Nanobody substitutions against Phyllobacterium HutD

A loop tryptophan marks this site on the target, the HutD protein of Phyllobacterium, and the starting nanobody lays three consecutive CDR3 residues against it. Every structure here is a computed model, and every binding outcome is a prediction, not a measurement.

Target: MKILRASDHRRMPWKNGGGVTTEIAVAPPGASVGNFDWRISMATVAADGPFSRFEGIDRTLTVLSGEGLDLTVESETPVRLTPAGKPHPFPGDMAASAKLIAGPVTDFNVMTRRGRWTHSVDNLTIDGTQVLPVVGNVCIIFCRSGQITIDKLSVLYAHDAALIEGSAGAPEIAVSGSGEAIIVHLSQTLSAE

Starting binder: EVQLVESGGGLVQPGGSLTLSCAASGSISSFNSIAWYRQAPGKKRELVAGIGRFGSTSYMDSVKGRFTISRDNAKNSVYLQMNSLRAEDTAVYYCAAEPFDDSQIANLYWGQGTLVTVSS

Structure prediction before any mutation:
């Protein structure tokens, strides 16, 4: 288990001045925006506009804070994304755009290379103790708010994460505390397990 | 700074063909994607066709089967072959390049545009 502290996340202000990307985790280690197999990041979005396109990437976007944004993917009906909403999957290589509802938004992004990796993203409220299955090759527990203790060992505060590597079984982890989390499961599709 | 120069626009009859070119001042292989947009008077600028770093292409529905985007890395150029042109294709066509960066909202570099008029 690896603890990823908020103070250690890599922050990358955008050249266009419209926001900041904060990288939480990437594979392979040190991979660039053009070469990653999967990537977990946050973005602080302060301007409307077209989304950057990620060729061959499947993406799930979750709004963490702010009033939200309207996401339009190609000709589909716009979807309003707010902090109360569910994680929203869409193909990262489709034309997409955002219109902010009122002021800046911070969002959480999970991206996987189509054909090599898949992912699932779920919101979780923690109040007390519960046991979570570790599904797939990598599980990431991201703390949105409050305090979350992992396996009675490590405490996550807001924007901290835990990275857990799966084994040939589906191991379990115990989580406890009082807070809101995002649970990410990452699975490799190119290798037999 | 990136410079993008469009060419090949002009007046053409319905059913005719044109080839648009977009020449870049730097290597086009350094961009995440390059695309053609168009804007008719009084309308929003819309994505027509795009080509990614690894050669994947995309097209708006109304141009599928009629337009073909391609690239030549050695010439630092991207092309839009437009066949079976219709009056509704009349617009200023812009080349846009998306750099590799960590932005969620794309930082597009734009050309100055080339006019295509489809009229009998």
């Amino acid at each position: 288990m690896k603890i990823l502290r908020a103070s250690d996340h890599r922050r990358m202000p955008w050249k266009n001045g419209g926001g900041v990307t904060t990288e939480i985790a990437v594979a392979p280690p040190g991979a660039s925006v053009g070469n990653f197999d999967w990537r977990i990041s946050m973005a602080t979005v302060a301007a409307d506009g077209p989304f950057s396109r990620f060729e061959g990437i499947d993406r799930t976007l979750t709004v963490l804070s702010g009033e939200g944004l309207d996401l339009t993917v190609e000709s589909e009906t716009p979807v309003r994304l707010t902090p109360a909403g569910k994680p929203h999957p869409f193909p990262g290589d489709m034309a997409a755009s955002a219109k902010l509802i009122a002021g800046p938004v911070t969002d959480f992004n999970v991206m996987t290379r189509r054909g090599r990796w898949t992912h699932s993203v779920d919101n979780l409220t923690i109040d007390g103790t519960q046991v979570l299955p570790v599904v797939g090759n990598v599980c990431i527990i991201f703390c949105r708010s409050g305090q979350i203790t992992i396996d009675k060992l490590s405490v996550l505060y807001a924007h901290d994460a835990a990275l857990i590597e799966g084994s040939a079984g589906a191991p379990e982890i115990a989580v406890s505390g009082s807070g809101e989390a995002i649970i990410v499961h990452l699975s490799q599709t190119l290798s037999a397990e | 700074e990136v410079q993008l120069v469009e060419s090949g626009g002009g007046l053409v009859q319905p059913g005719g063909s044109l080839t648009l070119s977009c020449a870049a001042s730097g290597s086009i292989s350094s961009f995440n994607s390059i695309a053609w947009y168009r804007q008719a008077p009084g309308k929003k600028r819309e994505l027509v066709a795009g080509i990614g770093r690894f050669g994947s292409t995309s097209y708006m529905d109304s141009v599928k089967g009629r337009f073909t985007i391609s690239r030549d890395n050695a010439k630092n150029s991207v092309y839009l072959q437009m066949n079976s042109l219709r009056a509704e294709d009349t617009a200023v066509y812009y080349c846009a390049a998306e750099p590799f960066d960590d932005s969620q909202i794309a930082n597009l570099y734009w050309g100055q545009g080339t006019l295509v008029t489809v009229s009998s």

Numbering runs sequentially along each chain, not by an antibody scheme. The starting binder is the first lead.

1. The binder takes F54->H, F100->Q and I105->Y. Its F54 rests on target E55, F100 on target V33 and G34, and I105 on target W14, V45, G49 and F51. What these substitutions do, basically, is sharply reduce predicted binding, and the lead stays. No reliable pose emerges, so contacts cannot explain the loss.

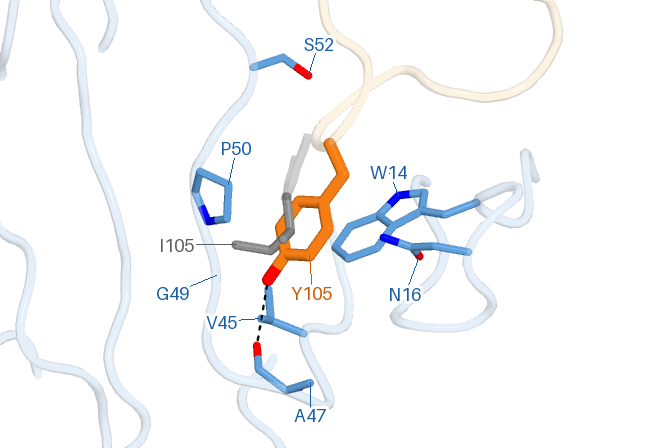
Binder I105->Y, old side chain gray and new orange, with target residues including W14, V45 and P50 in blue. Only one of the repeated predictions is pictured each time, with dashes for its possible hydrogen bonds; only those that persist from model to model count as bonds in the text.

2. Next come E98->D, D102->K and Q104->Y. Binder E98 touches target S52 and R53, D102 forms a salt bridge with target R39, and Q104 hydrogen-bonds to target R59, D107 and N109. This variant is predicted to be far less able to bind and is dropped. Its pose is uncertain; charge reversal at 102 or bulk at 104 could be responsible.

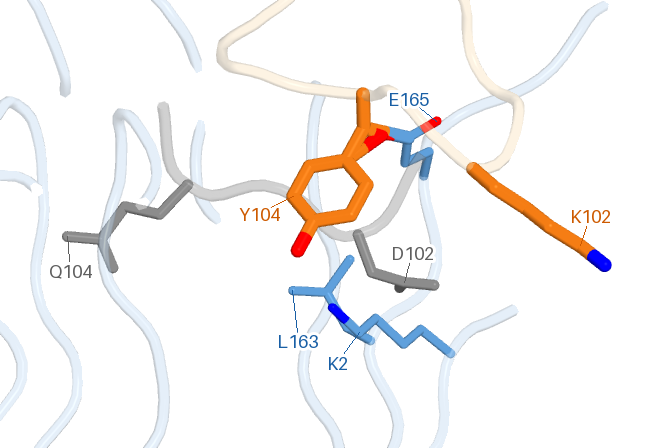
Binder Q104->Y and D102->K, the old binder overlaid on the new pose, with target K2, L163 and E165.

3. D102->N removes the binder's charge facing target R39, while I105->K replaces the side chain against target W14, V45 and F51. The pair on the binder: predicted binding far down versus the current lead, which stands. No dependable pose results, but a lost salt bridge and a charge in a hydrophobic patch are both plausible costs.

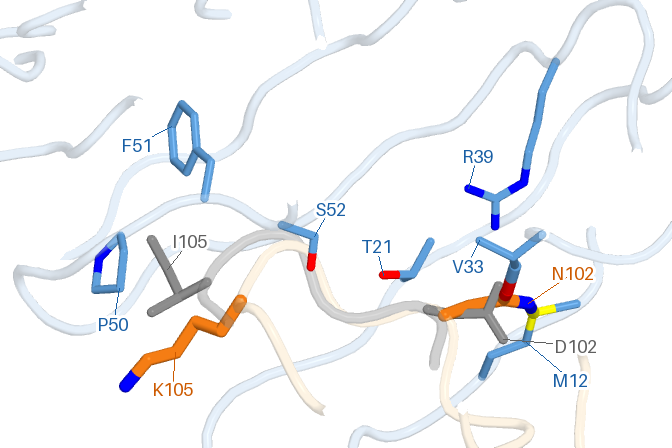
Binder I105->K and D102->N with target T21, R39, P50 and F51.

4. This design combines F54->Y, S58->Q and A106->Y, at positions that hydrogen-bond to target E55, R53 and P50, respectively. Their predicted effect is to cut binding steeply, so none is kept. The binder cannot be placed with confidence, leaving the cause open.

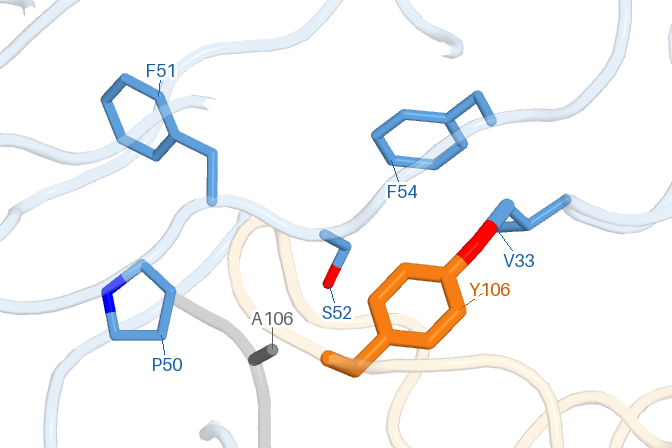
Binder A106->Y with target P50, F51 and S52.

5. S103->H and Q104->E alter two binder residues lying against target W14, the glutamine also hydrogen-bonding to target R59. The variant is expected to leave the binder better able to bind, and it becomes the current lead. Binder H103 adds a hydrogen bond to the target K15 backbone. Binder E104 forms a salt bridge with target R59, which may outweigh repulsion from nearby target D107. Neither substitution can be credited alone.

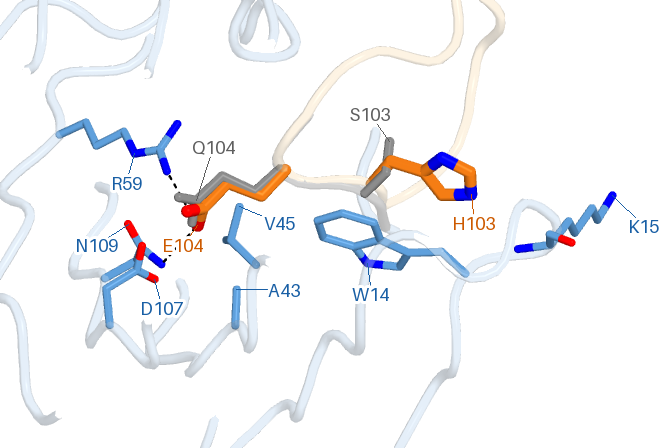
Binder Q104->E and S103->H with target W14, K15, R59 and D107.

6. The substitutions are S58->G, F100->W and A106->Y. Binder S58 hydrogen-bonds to target R53, F100 leans on target V33 and G34, and A106 pairs backbones with target P50. All three on the binder: computed binding far down, and the current lead holds. The pose is unresolved. Design 4 shares A106->Y, hinting that tyrosine disturbs that backbone pairing.

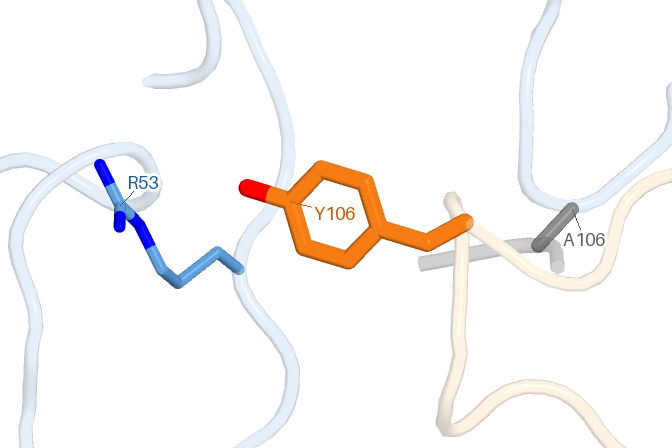
Binder A106->Y, the old binder overlaid on the new pose, with target R53.

7. F54->M changes the binder residue on target E55, and I105->M the one on target W14, V45, G49 and F51. What the pair does is boost predicted binding, and both carry forward. Binder M54 keeps the old contacts, M105 additionally reaches target P50, and neighboring A106 gains contacts with target P50 and S52. Flexible, unbranched methionine may fit this patch better than isoleucine, though either substitution could contribute.

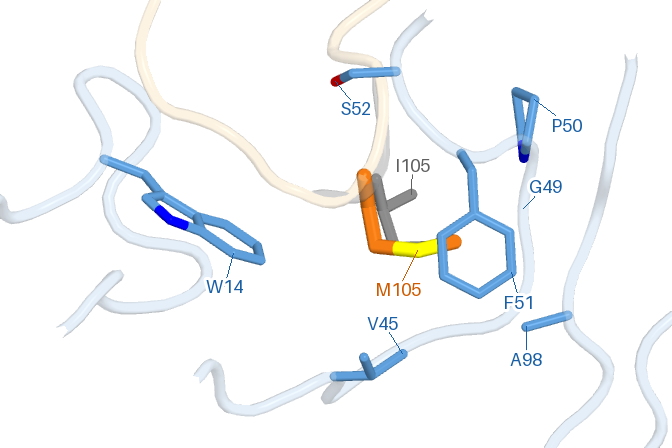
Binder I105->M with target W14, V45, P50 and F51.

8. Here the binder takes F100->D, H103->S and N107->R. Its F100 touches target V33 and G34, H103 target W14, K15 and S52, and N107 target N16. The variant is modelled as less able to bind and is set aside. Binder S103 and R107 add hydrogen bonds to target S52 and the target N16 backbone, respectively, but D100 only grazes target K15. The aspartate may be unwelcome in an already acidic loop.

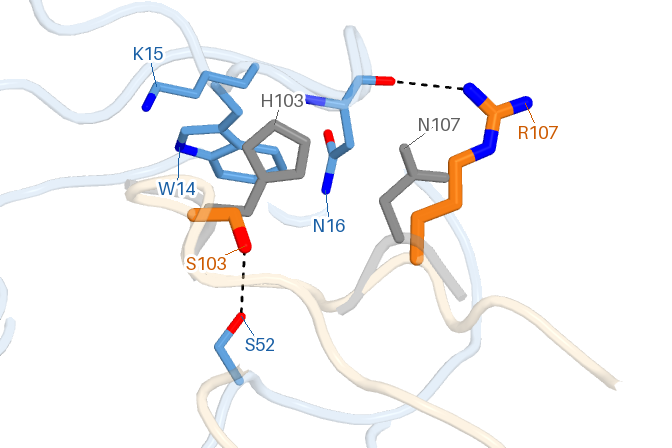
Binder H103->S and N107->R with target W14, K15, N16 and S52.

9. H103->S and N107->R, replacing residues against target W14 and N16, now accompany I34->M, at a CDR1 position without lasting target contact. This trio on the binder: predicted binding far up, making it the current lead. Binder S103 and R107 bond as in design 8, while S56 gains target D93 and S58 gains target E74. Binder M34 still makes no steady contact. The contrast with design 8 could reflect an indirect effect of methionine, retention of F100, or both.

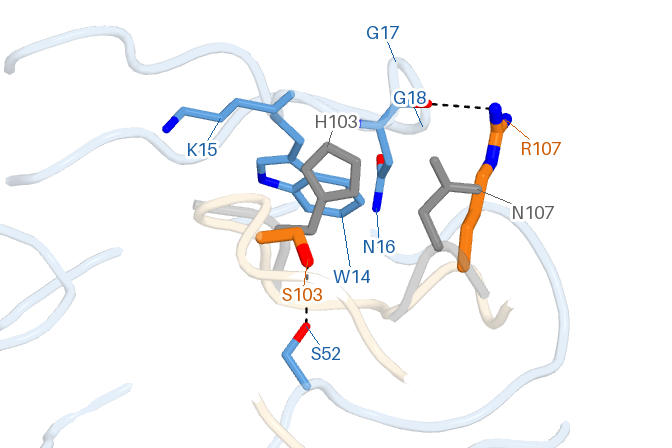
Binder H103->S and N107->R with target W14 through G18 and S52.

10. The binder receives N32->Y and E104->A. Its N32 hydrogen-bonds to the target R53 backbone, and E104 pairs with target R59 amid target W14, A43 and F51. The computed effect is to reduce binding greatly, so both are discarded. No trustworthy pose appears, but alanine cannot supply glutamate's reach or charge, a likely cost.

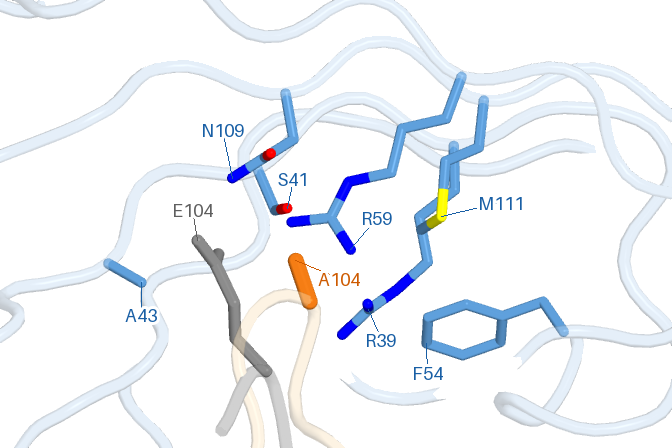
Binder E104->A with target A43, R59 and N109.

11. M54->S and F100->D replace binder residues that rest on target E55 and brush target K15, respectively. The variant is predicted to leave the binder far less able to bind, and the current lead stays. Binder S54 hydrogen-bonds to target E55 and D100 remains peripheral, while S56 loses its contacts with target D93 and a backbone bond to target E55. As in design 8, the added acid is a suspect, though never tested alone.

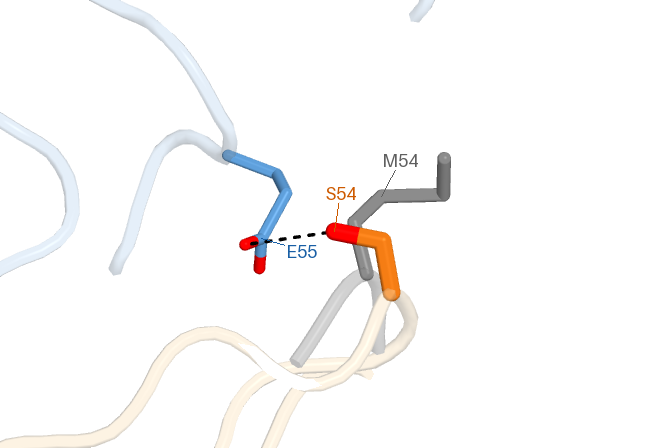
Binder M54->S with target E55.

12. This design pairs N32->E with D102->W. Binder N32 bonds to the target R53 backbone, and D102 now forms its salt bridge with target K15. These two on the binder: modelled binding far down versus the current lead, and neither is kept. Binder W102 spreads over target M12, V33, F36 and R39, while E32 sits near the like-charged target E55. The added packing apparently cannot offset repulsion and a lost salt bridge.

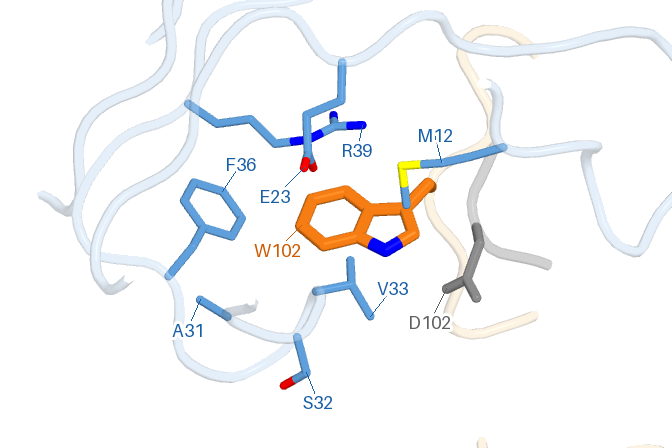
Binder D102->W with target M12, V33, F36 and R39.

13. G52->I and M54->L alter the binder's CDR2, where glycine skims target R53 and E55 and methionine lies on that same glutamate. What they do is lower predicted binding sharply, leaving the current lead in place. Binder I52 presses against target R53, E55 and D93, but S56 loses hydrogen bonds to the first two. The added bulk may push the serine out of position.

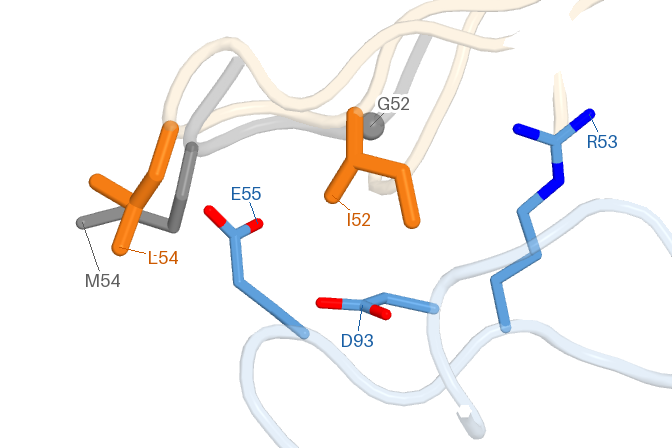
Binder G52->I and M54->L with target R53, E55 and D93.

14. Next are S58->T and S103->W. Binder S58 contacts target R53, E74 and A95, while S103 touches target W14 and hydrogen-bonds to target S52. The variant is expected to be far less able to bind and is dropped. Binder T58 contacts only target E74, W103 lacks serine's side-chain bond, and S56 loses bonds to target R53 and D93. Larger side chains may disrupt these polar networks.

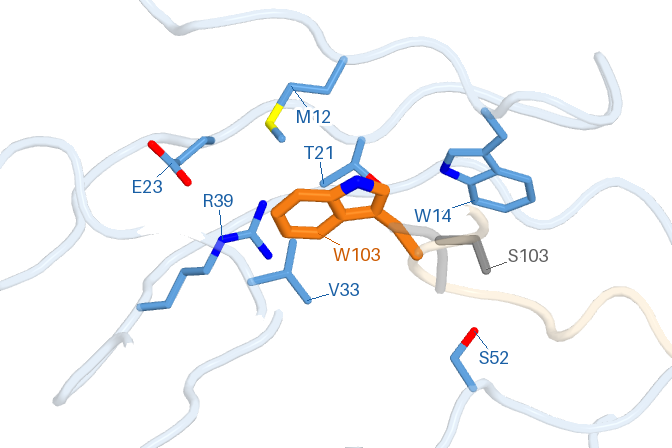
Binder S103->W with target M12, W14 and S52.

15. The binder takes I51->Y and R107->S. Its I51 scarcely reaches target R53, while R107 lies along target N16 and hydrogen-bonds to its backbone. Both on the binder: predicted binding down versus the current lead, which remains. Binder Y51 stays marginal, and S107 keeps the packing but loses the bond, probably because it is too short.

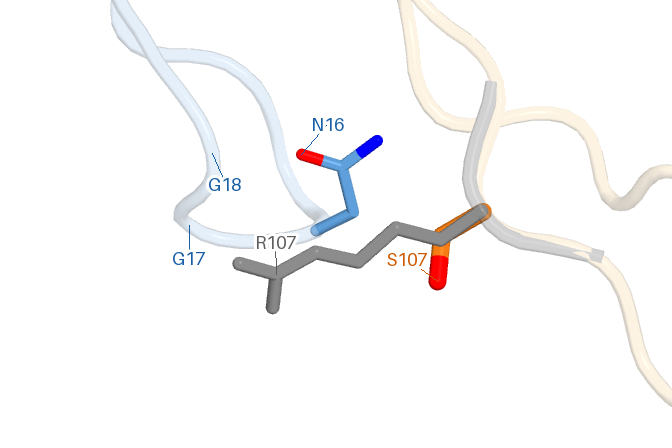
Binder R107->S with target N16, G17 and G18.

16. M105->I and R107->N restore starting residues where the binder meets the hydrophobic patch around target F51 and the backbone of target N16. What this does, basically, is reduce predicted binding, so neither is adopted. Binder I105 misses target P50, and N107 lacks arginine's hydrogen bond. Both losses may matter, consistent with designs 7 and 15.

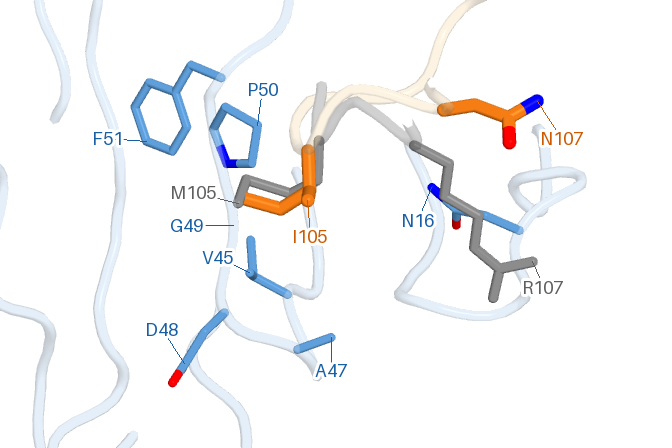
Binder M105->I and R107->N with target N16, V45, P50 and F51.

The best overall is design 9, predicted to bind far better than the start, with a confidently modelled interface. It carries I34->M, F54->M, Q104->E, I105->M and N107->R.

Final binder: EVQLVESGGGLVQPGGSLTLSCAASGSISSFNSMAWYRQAPGKKRELVAGIGRMGSTSYMDSVKGRFTISRDNAKNSVYLQMNSLRAEDTAVYYCAAEPFDDSEMARLYWGQGTLVTVSS

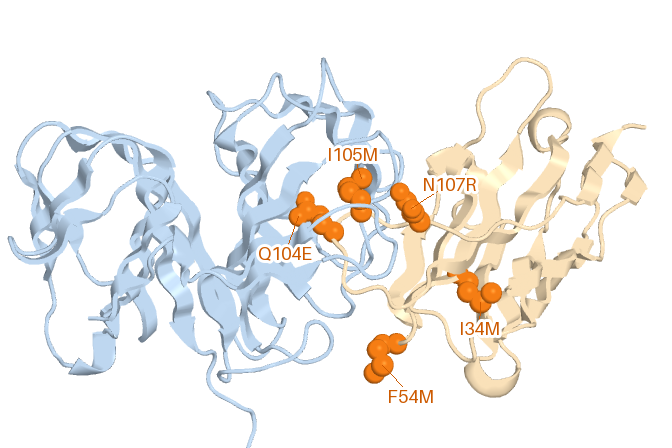
The whole final complex, target pale blue and binder pale orange, with side chains that differ from the start as orange spheres.

The predictions favor a binder anchored by CDR3 around target W14: serine at 103 bonding to target S52, glutamate at 104 facing target R59, and methionine at 105 across target V45, P50 and F51. They also favor keeping binder 106 small, an acid at 102 near target K15, and arginine at 107 reaching the target N16 backbone. In CDR2, they favor methionine at 54 against target E55, with small binder residues G52, S56 and S58 preserving the hydrogen bonds around target R53. Binder M34 may help indirectly.

Because substitutions always come in groups, these preferences are inferences. The predictions argue against added bulk at binder 52 or 106, acids at 32 or 100, tyrosine or alanine at 104, and tyrosine or lysine at 105. New packing is a poor trade here when it costs existing hydrogen bonds or salt bridges.